User: The target is a histone, with this sequence: MLPIAAMARVIRKAGVKRVSADAIKELEKTVSGLAIELASDSAEMARHAGRKTIKKEDILLASGKA
The starting minibinder is: SNEEEALKAAVSGDIEGNLTLIVFLFLVEDAVTKAGNPKAAKWVREGSSELMDILVETLQLKERLEQGDDPAEIRAELKKLEAEVEAIIDS

Co-folded model of the target and the binder:
């Protein structure tokens, strides 16, 4: 699934009536960069726990949402 | 084979796309919380939680494919997970 289309649907549901395709594309670039960082941090959390596999708790810890 | 390589690419693409959506929902949760809408924030948080579960399942599919599990079974499970993501986004 393409994340840009999903992002647009969520933005509309949040009450933003109009958003340009260019704005969503730029937002996707920023969010993708943050996602790469989160993946790296989550993998580090797994390694500290002695695991090779990322678990949900690793993502929560790495994102500060635990 | 070309079919197995295409499946590996599809699994990796879904992992990347789902992680991007999770981060996006974290940002939306923060934004709606700042706007004083805790009901919307809870709704968004539940969606990101479900997406994290799906991401973990998709990572397990990647491991199973690398271990030589049946590609047809992996593709069927991937399609099921993709449908679950769509349902969360449309909820």
């Amino acid at each position: 699934m393409l994340p840009i289309a999903a992002m647009a649907r969520v933005i509309r549901k949040a009450g933003v009536k109009r958003v340009s395709a260019d704005a969503i594309k730029e937002l996707e670039k920023t969010v993708s960069g943050l996602a790469i960082e989160l993946a790296s941090d989550s993998a580090e959390m797994a390694r500290h726990a002695g695991r090779k596999t990322i678990k949900k708790e690793d993502i929560l810890l790495a994102s500060g949402k635990a | 084979s070309n079919e197995e390589e295409a499946l590996k690419a599809a699994v990796s693409g879904d992992i990347e796309g789902n992680l991007t959506l999770i981060v996006f929902l974290f940002l939306v949760e923060d934004a709606v919380t700042k706007a004083g809408n805790p009901k919307a924030a809870k709704w968004v948080r539940e969606g990101s939680s479900e997406l994290m579960d799906i991401l973990v399942e998709t990572l397990q599919l990647k491991e199973r494919l690398e271990q030589g599990d049946d590609p047809a079974e992996i593709r069927a499970e991937l399609k099921k997970l993709e449908a679950e993501v769509e349902a969360i986004i449309d909820s």

Reply: Every structure and outcome here is predicted; none comes from measurement.

User: Is the binder candidate L7A/E57K/K79R worth pursuing?

Reply: Not for binding, which is predicted to be about unchanged. None of these positions steadily touches the target before or after. The starting design remains the template, the best so far, on which edits are made.

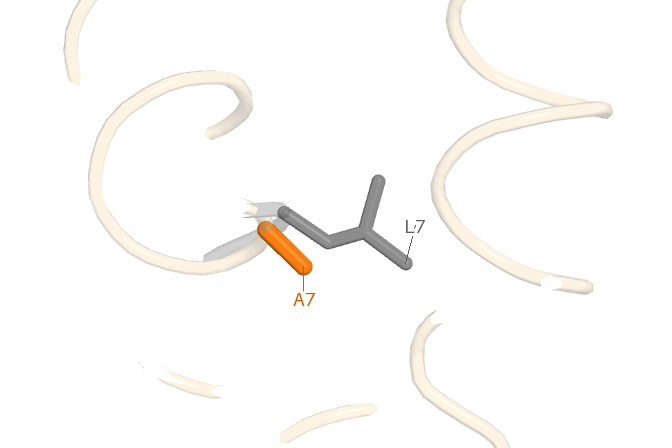
L7A has no target residue near enough to draw; close-ups show old side chains gray, new ones orange and target residues blue. Dashes in these pictures mark polar contacts in a single prediction; the text follows the consensus of the predictions, so the two can differ.

User: Does R45W/S49E/E86I make the binder stick better?

Reply: No, predicted binding stays roughly where it was. Trp45 trades a hydrogen bond to target Lys65's backbone for packing against target Leu60 and Lys65. Glu49 rests against target Lys56 without serine's hydrogen bonds, and Ile86 loses the salt bridge to target Arg9. New packing may offset the polar losses.

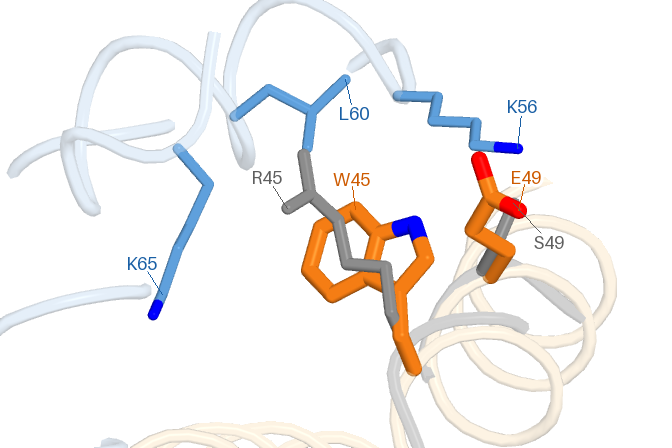
R45W and S49E with target Lys56, Leu60 and Lys65.

User: Would D14Y/V56D/D90Q count as affinity-maturing?

Reply: No, it sharply erodes predicted affinity. Asp56 loses valine's packing on target Lys55, while Gln90 gives up a salt bridge to target Arg9 and a backbone hydrogen bond to target Lys13. Tyr14 makes no steady contact. The losses at either site could be responsible.

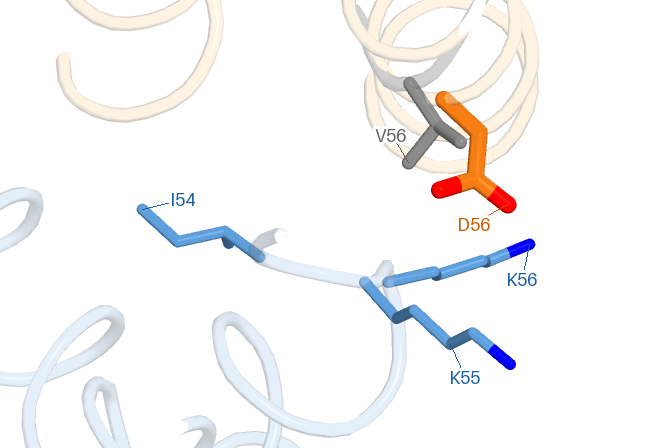
V56D with target Ile54, Lys55 and Lys56.

User: Does E16I/S49E leave the target bound more firmly than the template does?

Reply: No, less firmly in the prediction. Position 16 has no stable contact either way. Glu49 replaces serine's hydrogen bonds to target Lys56 with packing and a salt bridge, while binder Asp53 stops packing on that lysine. An added charge pair need not be a net gain.

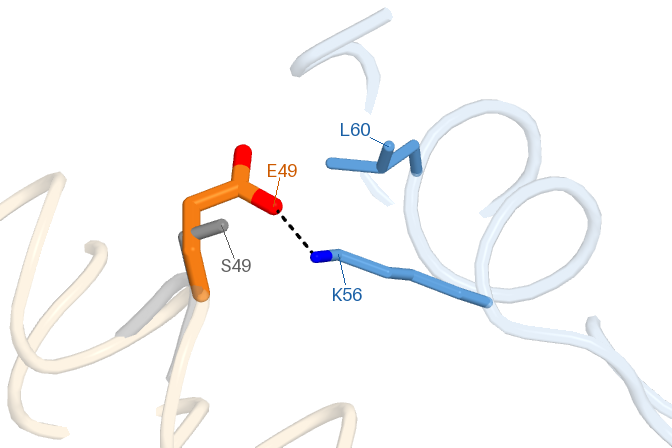
S49E with target Lys56 and Leu60.

User: Could F24L/E29D give the binder a tighter hold?

Reply: No, the modelled hold stays similar. In the binder's first helix, Leu24 keeps target Met7 and Val10, exchanging target Ile11 and Leu27 for Val31. Asp29 preserves the salt bridge to target Lys65. Both edits conserve side-chain character, which probably explains the tolerance.

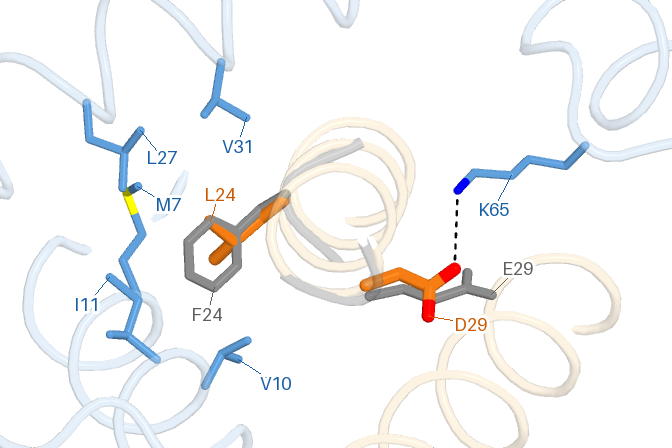
F24L and E29D with target Met7, Val10, Ile11, Leu27, Val31 and Lys65.

User: Label V28P/M52E/D90P as gain, loss or neutral for binding.

Reply: A large predicted loss, with no reliable placement of the binder. In the template, Met52 lies against target Lys56, Ile59 and Leu60, Asp90 pairs with target Arg9, and Val28 grazes target Val10. A charge on that greasy patch, or prolines disrupting helices, could be to blame.

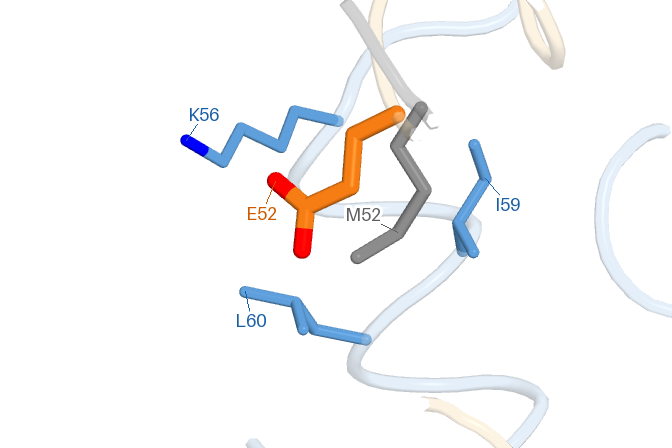
M52E with target Lys56, Ile59 and Leu60.

User: Is L27I/M52Y worth pursuing?

Reply: No, it is predicted to bind far worse. Ile27 still only brushes target Val31 and Leu34, and Tyr52 keeps methionine's partners, so these contacts explain little. Elsewhere, binder Asp30 loses its salt bridge to target Lys65; perhaps the bulky ring shifts the fit.

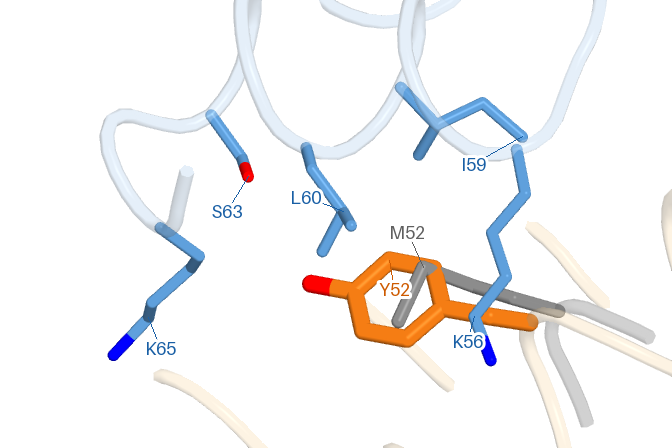
M52Y with target Lys56, Ile59 and Leu60.

User: Does L55E/D90E/S91R make the binder stick better?

Reply: No, it makes predicted binding much worse. Glu90 keeps the salt bridge to target Arg9 but loses its backbone hydrogen bond to target Lys13, whereas Arg91 retains its own. Glu55, like leucine, skims target Ile59, and a charge beside that nonpolar residue may be costly.

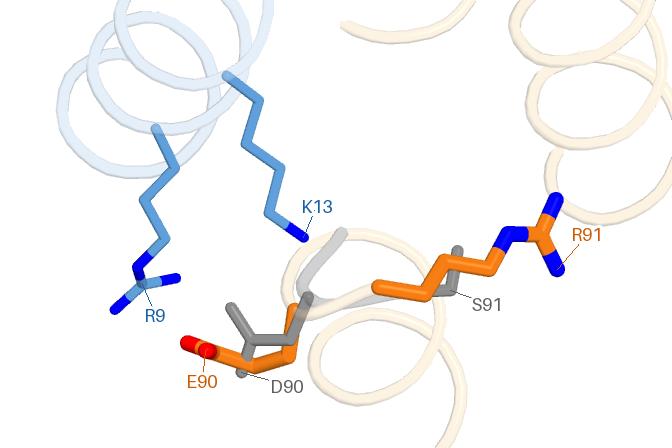
D90E and S91R with target Arg9 and Lys13.

User: Would T20Y/F26W mature affinity?

Reply: No, computed affinity falls. Tyr20 reaches beyond target Val31 to Met1 and Ser32, and Trp26 adds target Leu38. However, binder Leu21 leaves target Pro3 and Ala6, and binder Val23 leaves target Leu38. The larger rings may displace existing packing.

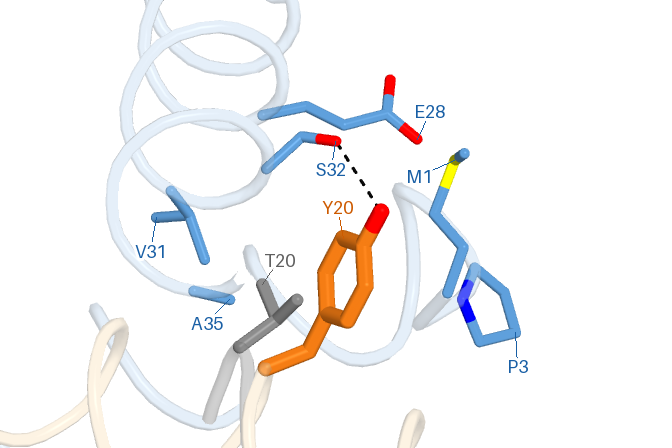
T20Y with target Met1, Val31 and Ser32.

User: Is the target bound more firmly with L21K/F24R?

Reply: No, far less firmly by prediction, and no dependable bound arrangement emerges. The template's Leu21 covers target Pro3 and Ala6, while its Phe24 nestles among target Met7, Val10, Ile11 and Leu27. Burying positive charges against this hydrophobic surface is probably too expensive.

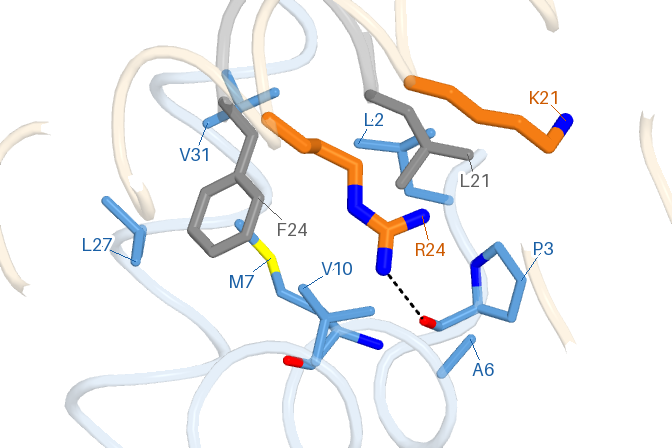
L21K and F24R with target Pro3, Ala6, Met7, Val10 and Leu27.

User: Could L19A/V32A tighten the hold?

Reply: Yes, the predicted hold is tighter. Leu19 packs against target Ala35, Leu38 and Ala39, whereas Ala19 only grazes the first; position 32 has no steady contact either way. The contacts do not explain the gain, though less bulk might ease seating. This candidate becomes the template.

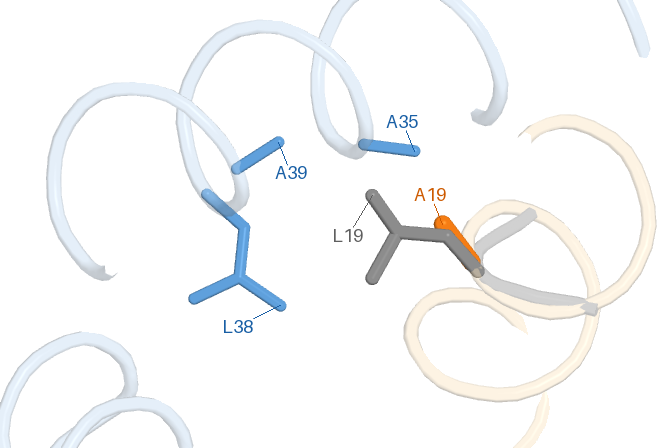
L19A with target Ala35, Leu38 and Ala39.

User: Is L27I/E29M/V56A a gain, a loss or neutral?

Reply: A large computed loss. Met29 forfeits the salt bridge to target Lys65, and Ala56 only skims target Lys55 and Lys56, where valine packs. Ile27 remains marginal. Reduced packing at position 56 is a plausible cause, but is not isolated.

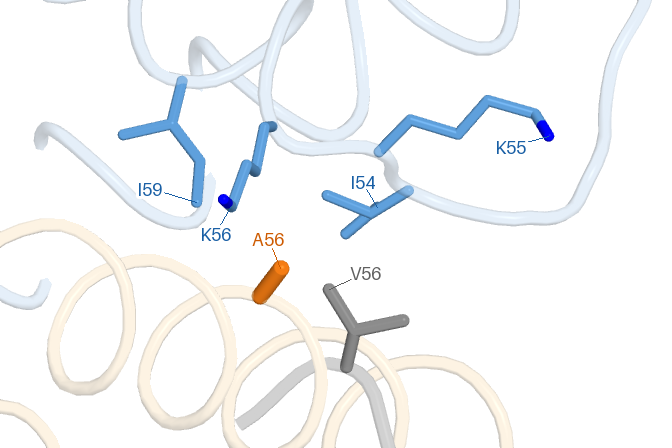
V56A with target Ile54, Lys55, Lys56 and Ile59.

User: Is M52S/V56M/S91E worth pursuing?

Reply: No, predicted binding is far worse, and the binder's placement is uncertain. Serine probably cannot replace Met52 against target Lys56, Ile59 and Leu60. The longer residue at binder position 56, or the added charge at 91 near target Lys13, may also contribute.

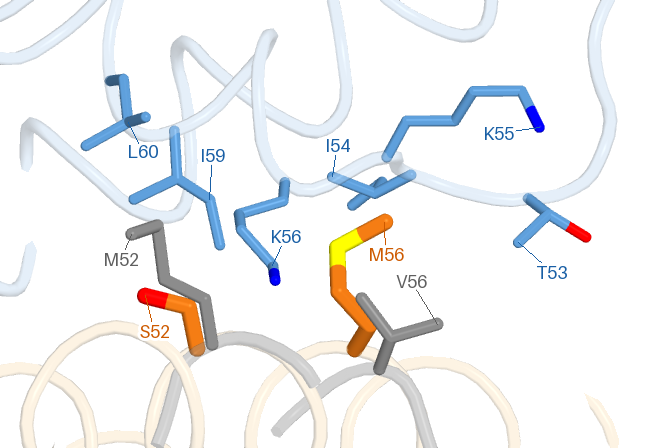
M52S and V56M with target Lys55, Lys56, Ile59 and Leu60.

User: Does E29M/E63Q/R75E make the binder stick better?

Reply: Yes, it improves predicted binding. In the binder's second helix, Glu63 hardly reaches target Thr53, but Gln63 hydrogen-bonds to the backbone of target Lys52 and Ile54 and packs against that loop. Its amide can donate hydrogen bonds, unlike a carboxylate, which may explain the gain. Met29 loses the salt bridge to target Lys65, and position 75 has no steady contact. All three edits enter the template.

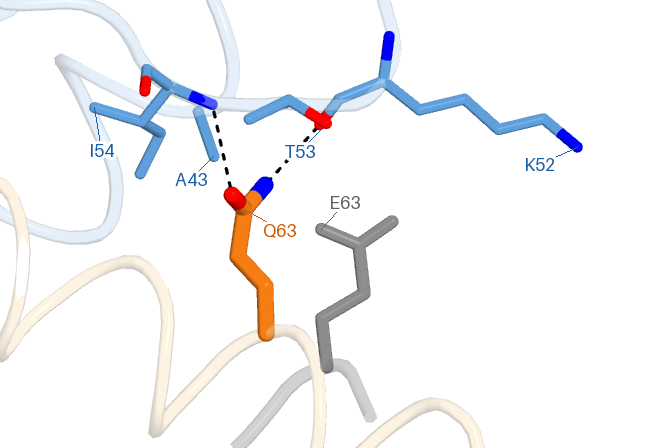
E63Q, with the old binder overlaid on the new pose, beside target Ala43, Lys52, Thr53 and Ile54.

User: Would E16I/S49E/Q67R be affinity-maturing?

Reply: No, expected affinity drops steeply. The template's Glu16 now packs against target Ile36, a contact Ile16 loses. Glu49 gains a salt bridge to target Lys56, and Arg67 finds no steady partner. Both candidates containing E16I/S49E fare worse, though neither separates the two edits.

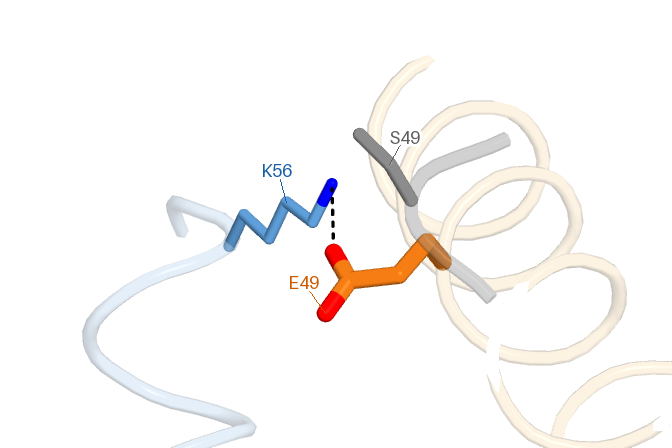
S49E with target Lys56.

User: Does E16Y/Q63L/I89D leave the target more firmly bound?

Reply: No, much less firmly in the model. Tyr16 keeps target Ile36. Leu63 packs against target Ala43 and Ile54 but loses glutamine's hydrogen bonds. Asp89 exchanges packing on target Arg9 and Val10 for a salt bridge to that arginine, while binder Asp90 loses its own. Either trade could hurt.

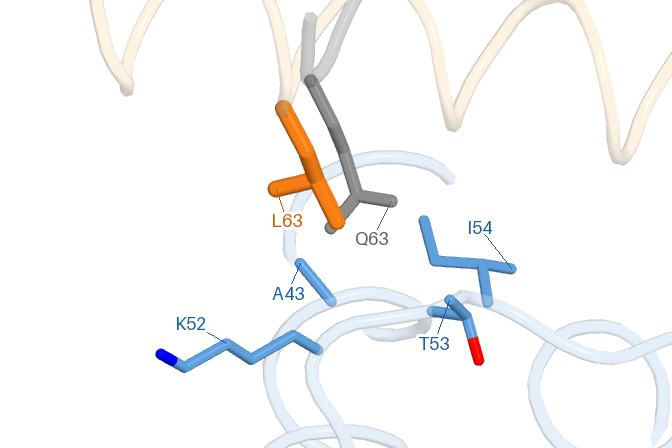
Q63L with target Ala43, Lys52, Thr53 and Ile54.

User: Could E86R/I89D give a tighter hold?

Reply: No, the predicted hold is much looser. In the binder's third helix, Arg86 loses the salt bridge to target Arg9 and may repel it. Asp89 pairs with that arginine but gives up isoleucine's packing and the backbone hydrogen bond to target Lys13. The new pairing apparently cannot compensate.

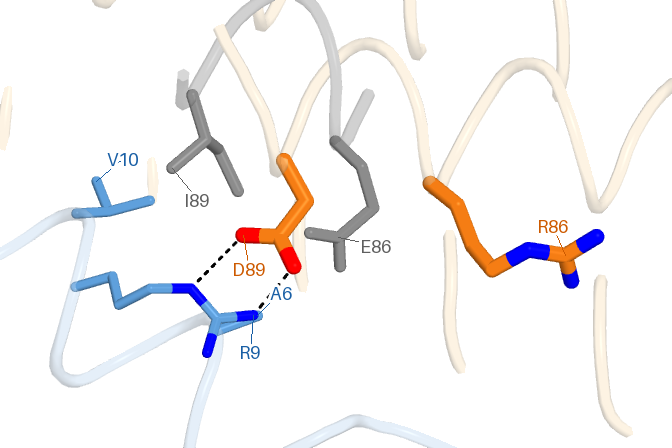
E86R and I89D with target Ala6, Arg9 and Val10.

User: Which design is best overall?

Reply: The best predicted binder carries L19A/E29M/V32A/E63Q/R75E: SNEEEALKAAVSGDIEGNATLIVFLFLVMDAATKAGNPKAAKWVREGSSELMDILVETLQLKQRLEQGDDPAEIEAELKKLEAEVEAIIDS

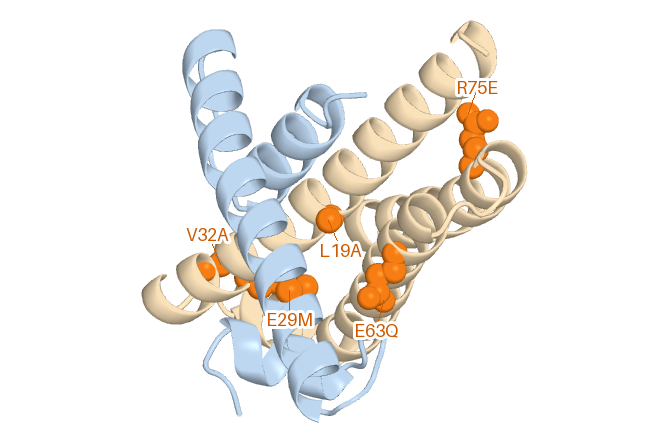
The final complex, with the target pale blue, the binder pale orange and side chains differing from the start as orange spheres.

User: What does this target want from a binder?

Reply: The predictions favor hydrophobic packing bordered by polar contacts, although grouped edits leave individual contributions uncertain. Binder positions 21 and 24 suit nonpolar side chains against target Ala6, Met7 and Val10, with a small alanine nearby at binder position 19. Binder Met52 and Val56 cover target Lys56 and Ile59, while binder Gln63 offers an amide to the backbone of target Lys52 and Ile54. Around target Arg9, the favored binder arrangement is nonpolar Ile89 flanked by acidic Glu86 and Asp90. The salt bridge from binder position 29 appears dispensable.

The predictions argue against charges at binder positions 21, 24, 52, 55, 56 and 89, resizing Met52 or Val56, larger rings at 20 and 26 together, and prolines within helices.